A phenylalanine, set on a beta strand beside an arginine, marks the binding site on the target, 50S ribosomal protein L18 from Pentapetalae. The binder is a helical minibinder of 81 residues. All structures and outcomes here are computed predictions, not laboratory measurements.

Target sequence: MMKSKYVLRVFLSAKHMTANVVEWNERRVVAEASTVEHAISNAFEWGRSCNEKAAESIGEVLAMRLKTEEPGARSGVHIDVENEIKKKGVECKEGIWAVINALRNRGVKVITDEDHNKGS

Starting binder sequence: DYRLLKIYKKKFKKALQKLVNAHFYWDAADARYKKSGSKKDKRFKRAAKRVYKRARAIHDRYVDILVVIYKRIRAARAAAQ

Co-folded model of the target and the binder:
Amino acid sequence: MMKSKYVLRVFLSAKHMTANVVEWNERRVVAEASTVEHAISNAFEWGRSCNEKAAESIGEVLAMRLKTEEPGARSGVHIDVENEIKKKGVECKEGIWAVINALRNRGVKVITDEDHNKGS
Amino acid sequence: DYRLLKIYKKKFKKALQKLVNAHFYWDAADARYKKSGSKKDKRFKRAAKRVYKRARAIHDRYVDILVVIYKRIRAARAAAQ
């Protein structure tokens, strides 16, 4: 039987950050975290290209939600960083990596395209 | 009134799901064009990008609305003390 695959999506703008984990086959959002939420909103600094504090808060909340909503996702969440940057802009690179690192610090295995080609 | 908050949270959740779907759709269109190289698949990829951009704009608008609603609620709570 086919194993579930999970992907991380990060959506950034000057005014917000939203990250979610999606189950690939059903396109089902299994967990999300966003700076629109009351508990996270104070971490966001308006007008910054990378909002590291917001990304840390999002990663913390998202990792916690994965533990309760879809524990299997914690052992493998995929993100194609090059494709995310291509679609969202190079200015988002730092924010995307900040979310990845925040998840990794919380015990979520995040698998990137760069894991196959260091120095790419 | 927290009624507006409830309404726009629901709209935000729906917009987020549509944005996720649009992202997958654009990724699939990209992959298809990379395999075929055809003019038809290139047009399809451009259409998918437009769908994504529209979904992103709607998502971002609801985010902006929610931020304003939360700020107003906090200000009202502070004034009531």
């Amino acid at each position: 039987m086919m194993k579930s695959k999970y992907v991380l999506r990060v959506f950034l703008s000057a005014k917000h950050m939203t990250a979610n984990v999606v189950e690939w086959n059903e396109r089902r959002v299994v967990a999300e975290a966003s700076t629109v939420e009351h508990a996270i909103s104070n971490a966001f600094e308006w007008g910054r290209s990378c909002n590291e504090k917001a990304a840390e808060s999002i990663g913390e909340v998202l990792a916690m939600r994965l533990k309760t909503e879809e524990p299997g996702a914690r052992s493998g969440v995929h993100i194609d960083v090059e494709n995310e940057i291509k679609k969202k802009g190079v200015e988002c690179k730092e924010g995307i990596w900040a979310v990845i690192n925040a998840l990794r610090n919380r015990g979520v295995k995040v698998i990137t395209d760069e894991d196959h080609n260091k120095g790419s | 009134d927290y009624r507006l908050l409830k309404i726009y949270k629901k709209k935000f959740k729906k917009a987020l799901q549509k944005l996720v779907n649009a992202h997958f759709y654009w990724d699939a269109a990209d992959a298809r064009y990379k395999k075929s190289g055809s003019k038809k698949d290139k047009r399809f990829k451009r259409a998918a990008k437009r769908v994504y951009k529209r979904a992103r704009a709607i998502h971002d608008r609801y985010v902006d609305i929610l931020v304003v609603i939360y700020k107003r609620i906090r200000a009202a709570r502070a004034a009531a003390q």

That phenylalanine is target F11, and the arginine is R9. The binder's first helix lies across the target's strands and reaches a helix bearing target K87, while its second helix meets target H16 and V36. Each variant is made from, and compared with, the best design so far, called the reference. The starting binder is the first reference.

Is the F24I variant predicted to bind the target more strongly? No, it is predicted to bind far more weakly. Binder F24, in the first helix, nestles among target R9, V22, W24 and R27. With isoleucine there, the binder cannot be placed reliably, so its new contacts are unknown. A compact, branched side chain probably cannot cover the surface that the flat ring does.

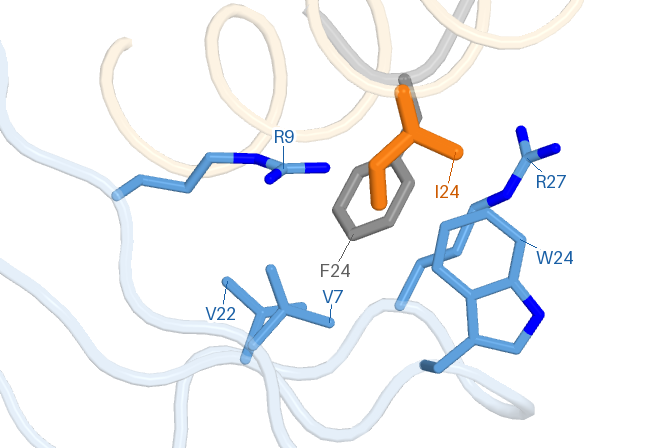
F24I is shown with the old side chain in gray, the new one in orange, and target V7, R9, V22, W24 and R27 in blue. Dashes in these pictures mark polar contacts in a single prediction; the text follows the consensus of the predictions, so the two can differ.

For the variant with K13I and F24V, which way does predicted binding move? Steeply downward, and the reference stays. These first-helix mutations remove both the ring at 24 and the salt bridge from binder K13 to target E32, and no dependable arrangement of the complex emerges. Losing the ring may be enough, judging by F24I, but the share due to K13I is not isolated.

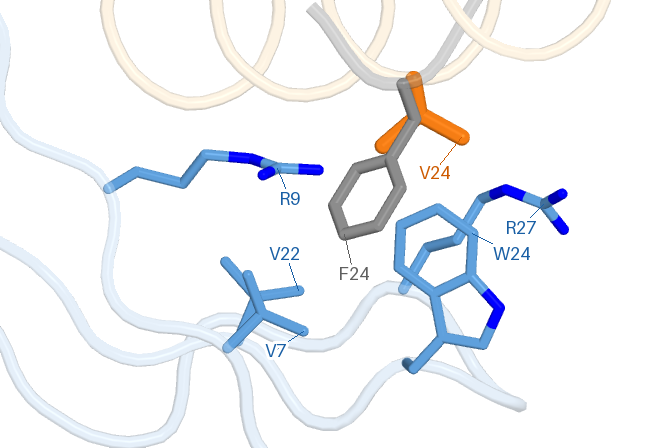
F24V is shown with target V7, R9, V22, W24 and R27.

Assuming the Y25D variant were built, would it beat the reference at binding the target? By prediction, yes, and it becomes the reference. Binder Y25, in the first helix, has no lasting contact with the target, whereas aspartate forms a salt bridge with target R27. Binder N21 also gains a backbone hydrogen bond to that arginine. These additions seem to outweigh the lost packing of binder L16 against target F11 and binder V67 against target W46.

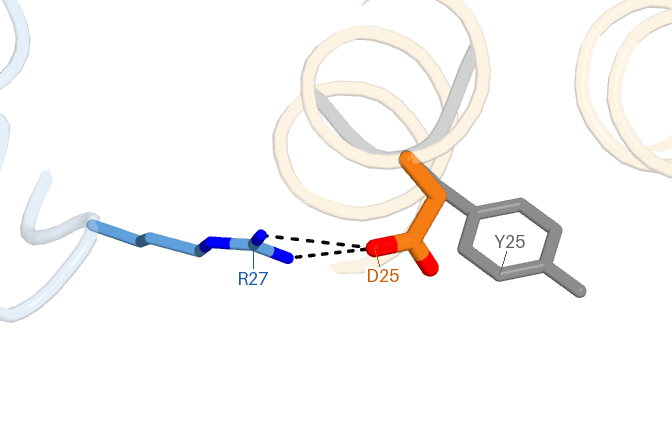
Y25D is shown with target R27.

How would L19F with W26D change the binder's engagement with the target? The pair is predicted to weaken it and is dropped. In the first helix, F19 touches target R9 as well as F11, and D26 replaces packing against target K87 with a salt bridge. Nearby residues gain some packing, but binder H23 loses target F11 and E84, and binder D27 loses its salt bridge to target R9. The larger ring may displace its neighbors, though neither mutation is tested alone.

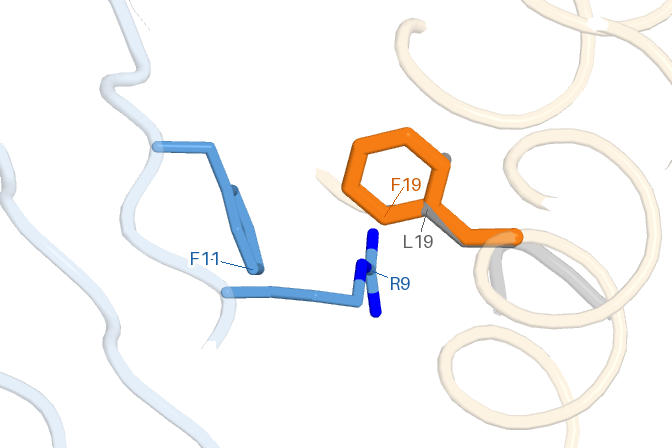
L19F is shown with target R9 and F11.

Is it true that W26Y with Y70F would impair recognition of the target? Yes, predicted recognition suffers, and neither is kept. Binder Y26 rests against target K87 as the tryptophan does. In the second helix, residue 70 loses its hydroxyl and shifts from target V36 to H38. Either the smaller ring at 26 or this shift could account for the decline.

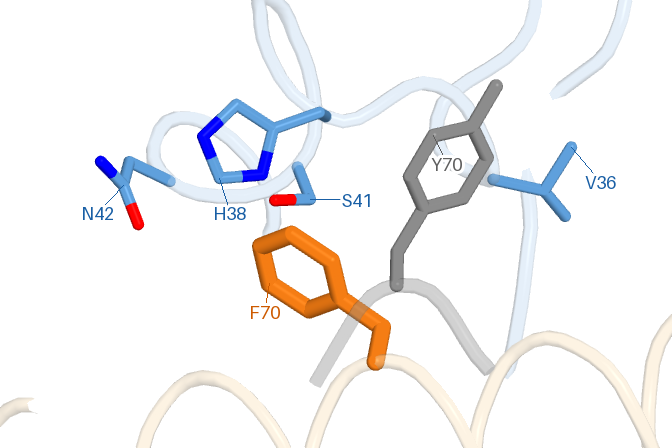
Y70F is shown with target V36, H38, S41 and N42.

Does W26E disrupt the binder's association with the target? No, modelled association is about the same, and the reference keeps W26. Glutamate exchanges packing against target K87 for a salt bridge, while binder L16 gains contact with target F11, and binder H23 and Y52 with target K87. Lysine offers both a hydrocarbon stem and a charged tip, so the two ways of holding it may be worth about the same.

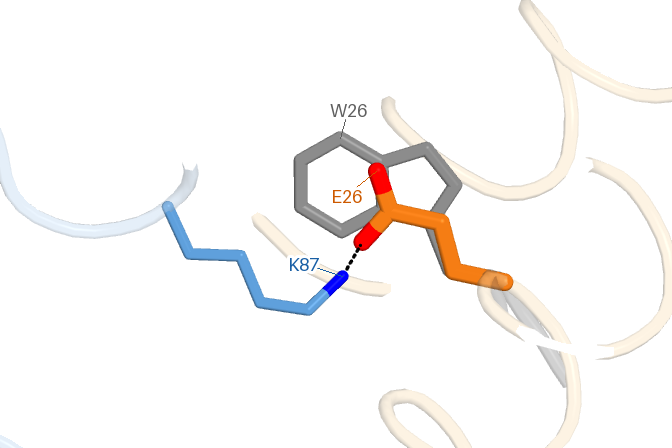
W26E is shown with target K87.

Is the variant with D25G and L66F predicted to bind more strongly? No, it is predicted to bind more weakly and is set aside. Glycine gives up the salt bridge to target R27, and the backbone hydrogen bond from binder N21 goes too. In the second helix, F66 touches target V36 just as leucine does. The lost bonds and glycine's poor fit in helices suggest D25G as the cause, but L66F could contribute.

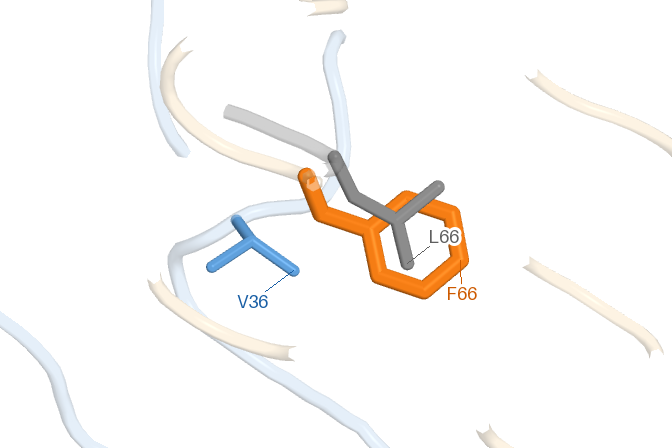
L66F is shown with target V36.

For the V63L variant, in which direction does binding change, if any? Upward: predicted binding improves, and V63L joins Y25D in the reference. Both valine and leucine at this second-helix position lie against target H16 and V36, so the contacts alone do not explain the gain. Leucine may fill the space more snugly, and it generally suits a helix better than valine.

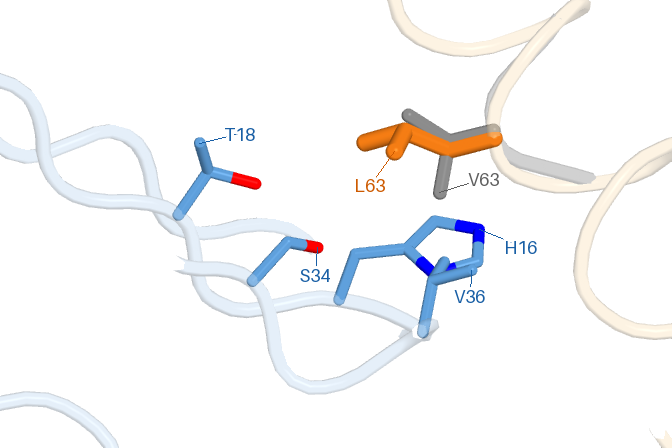
V63L is shown with target H16, T18, S34 and V36.

If the V20L variant were built, would it outdo the reference? Probably not; it is predicted to fall far short. Binder V20, in the first helix, sits against target V22 on the face of the strands. The leucine variant yields no trustworthy placement to inspect. One plausible reading is that the helix lies too close to the target here to admit a longer side chain.

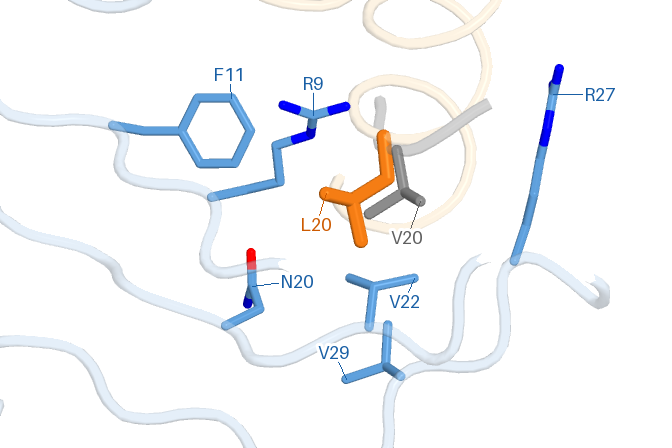
V20L is shown with target R9, F11, N20, V22, R27 and V29.

How would W26Q alter engagement with the target? It weakens computed engagement, so W26 stays. Glutamine still lies along target K87, and binder H23 and Y52 pick up contacts with target K88. Glutamine has neither tryptophan's broad surface nor glutamate's negative charge, which may be why it loses ground where the similarly sized glutamate holds even.

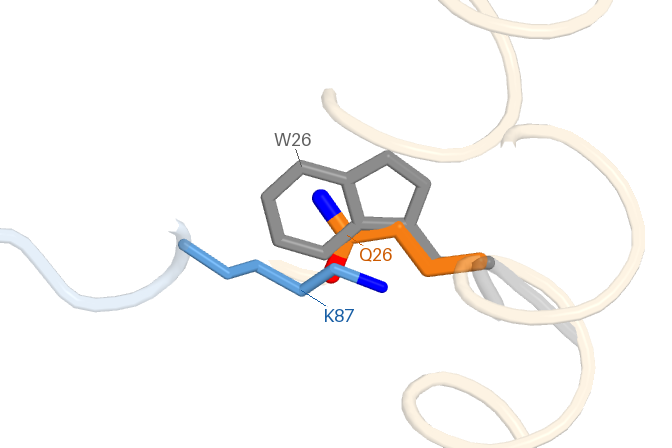
W26Q is shown with target K87.

Is it true that D27P with L66I would impair recognition? Yes, predicted recognition is severely impaired. Binder D27 forms salt bridges with target R9 and K87 and a hydrogen bond with N83, while binder L66 touches target V36. The variant cannot be positioned with confidence. Proline removes the charge and tends to break helices, making it the likelier cause, although its effect is not separated from that of L66I.

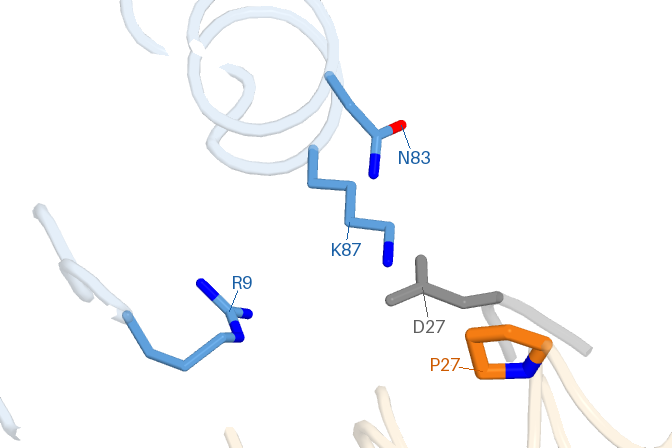
D27P is shown with target R9, N83 and K87.

Do F12R and R56H together disrupt association with the target? No, they are predicted to promote it, and both enter the reference. In the first helix, F12 only grazes target E32, whereas arginine makes a salt bridge with that acid. In the second, H56 keeps the hydrogen bond to the backbone of target L12 but gives up arginine's packing against target F11.

Binder L16, F24 and H59 also gain contacts with target F11, V7 and T18, respectively, while binder H23 loses a hydrogen bond to target R9 and binder V67 leaves target V36. The new charge pair is an appealing explanation, but the credit belongs to the two mutations jointly.

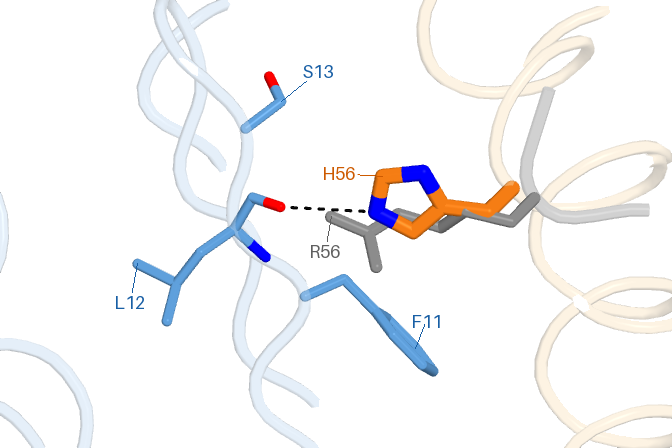
R56H is shown with target F11, L12 and S13.

Is the variant with F24H and D30Y predicted to bind more strongly? No, it appears comparable, and the reference is unchanged. Binder H24 retains target W24 and R27 but loses V7, R9 and V22. Further along the first helix, Y30 trades salt bridges with target K86 and K87 for packing against N83 and K87. Binder H23 regains its hydrogen bond to target R9, while binder D27 loses its own to target N83. Histidine's flat ring may partly stand in for phenylalanine, or Y30 may offset a loss.

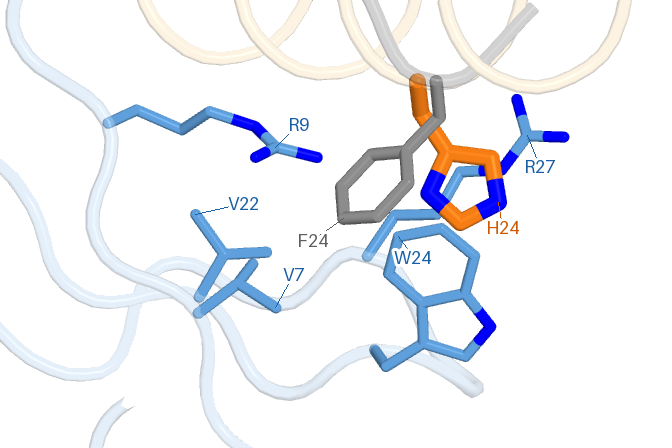
F24H is shown with target V7, R9, V22, W24 and R27.

For the V20F variant, which way does predicted binding go? Sharply downward, so V20 stays. Valine touches target F11 and V22, and phenylalanine adds R9, N20 and V29. However, binder F24 loses target V7 and R9, and binder L16 loses target E32. Taken with V20L, this suggests that extra bulk here pushes neighbors out of place, even when the new residue itself touches more of the target.

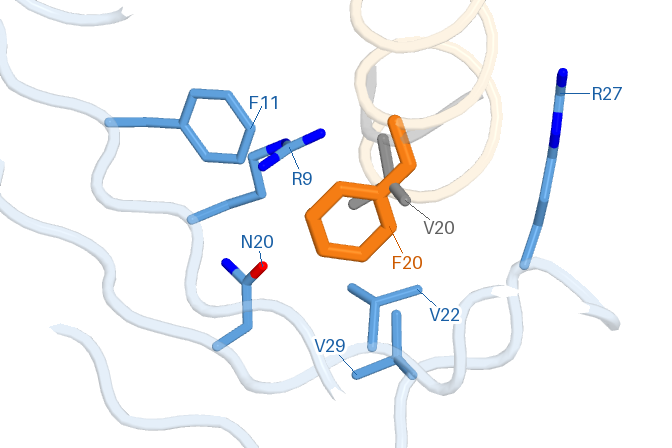
V20F is shown with target R9, F11, N20, V22, R27 and V29.

Were the K13A variant built, would it beat the reference? Probably not; they are predicted to be even, and K13 is retained. In this reference the lysine only brushes target E32, and alanine makes no persistent contact. Binder R12 now supplies the salt bridge to that glutamate, which may leave K13 with little to contribute.

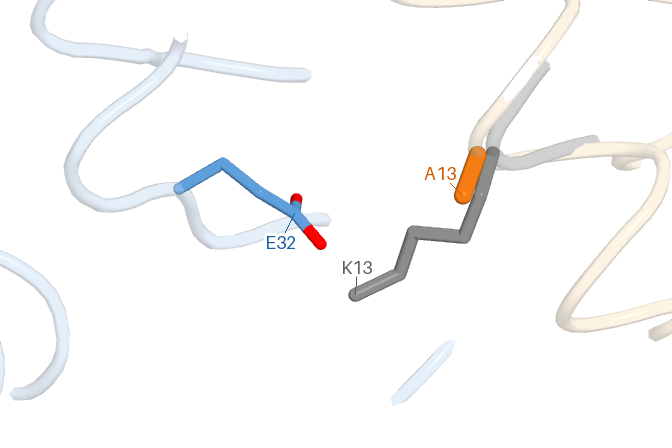
K13A is shown with target E32.

How would A28D change engagement with the target? It leaves predicted engagement essentially unchanged and is not carried forward. Binder A28, in the first helix, has no regular partner, and aspartate adds a salt bridge to target R27. Since binder D25 already pairs with that arginine, a second acid may offer little more.

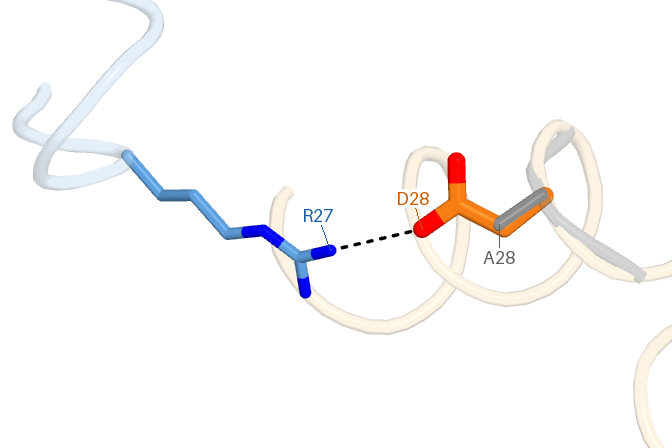
A28D is shown with target R27.

Is it true that Y52W would impair recognition? No, modelled recognition holds steady, and the reference keeps Y52. Both rings at this second-helix position lie against target F11, and tryptophan also reaches target K88. The shared contact may be what matters, with little gained from touching a flexible lysine.

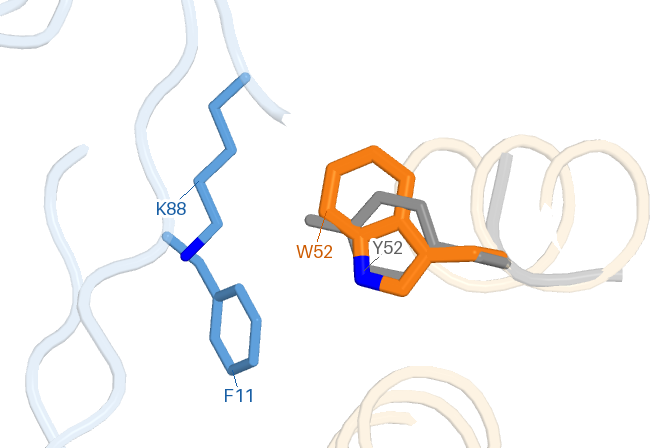
Y52W is shown with target F11 and K88.

Do L19F and Y52H together disrupt association? Yes, predicted association weakens, and neither is kept. Binder F19 again adds target R9 to its contact with F11, while binder H52 leaves target F11 for K88. Binder L16 and V20 also lose target F11, and L16 loses target E32. Poorer packing around the target's ring is a reasonable explanation, but either mutation could be responsible.

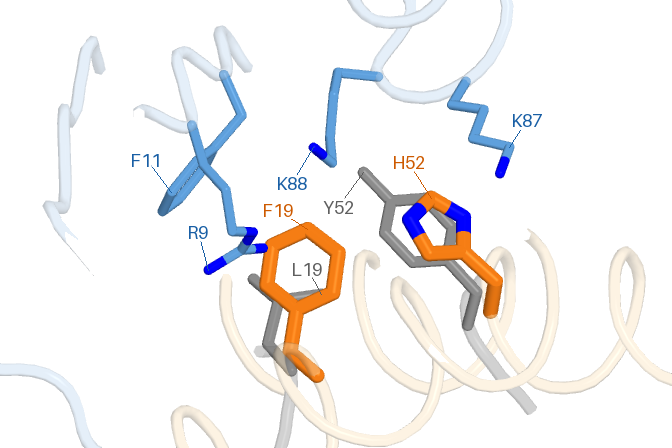
L19F and Y52H are shown with target R9, F11, K87 and K88.

The best design of the series carries F12R, Y25D, R56H and V63L. It is predicted to bind far better than the starting binder, and its interface is modelled with confidence.

Final binder sequence: DYRLLKIYKKKRKKALQKLVNAHFDWDAADARYKKSGSKKDKRFKRAAKRVYKRAHAIHDRYLDILVVIYKRIRAARAAAQ

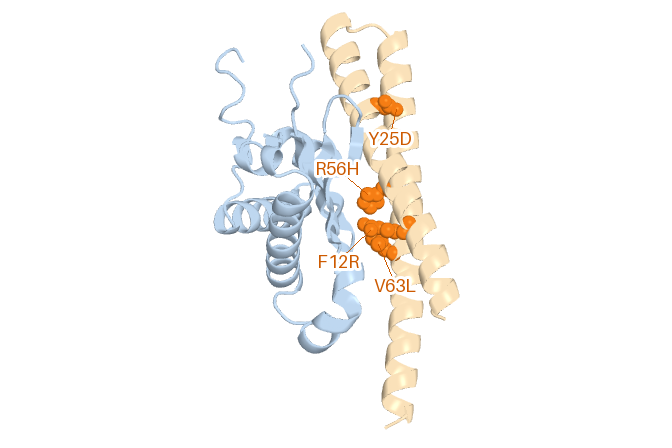
The whole final complex is shown with the target in pale blue, the binder in pale orange, and the side chains that differ from the start as orange spheres.

Against this target, the predictions favor a closely fitted nonpolar center. Binder L16, L19, V20, H23 and Y52 surround target F11, and binder F24 spreads over target V7, R9, V22, W24 and R27. Position 20 is best kept small, as valine, and position 24 as a flat ring, with histidine holding even when accompanied by D30Y. Position 52 accepts tyrosine or tryptophan, and leucine is preferred to valine at 63, against target H16 and V36.

Around that center, the predictions favor complementary charges: aspartate at binder 25 for target R27, and aspartate at binder 27 for target R9 and K87. Arginine at binder 12, facing target E32, is favored together with histidine at binder 56, which bonds to the target's backbone. Binder position 26 can meet target K87 with either tryptophan or glutamate.

The predictions argue against larger residues at binder 20, branched aliphatic residues at 24 and glutamine at 26. Phenylalanine at 19, glycine at 25 and proline at 27 also look unfavorable, though each appears only alongside another mutation. Added contacts alone do not ensure better predicted binding, particularly when they duplicate an existing charge pair or cost neighboring residues their packing.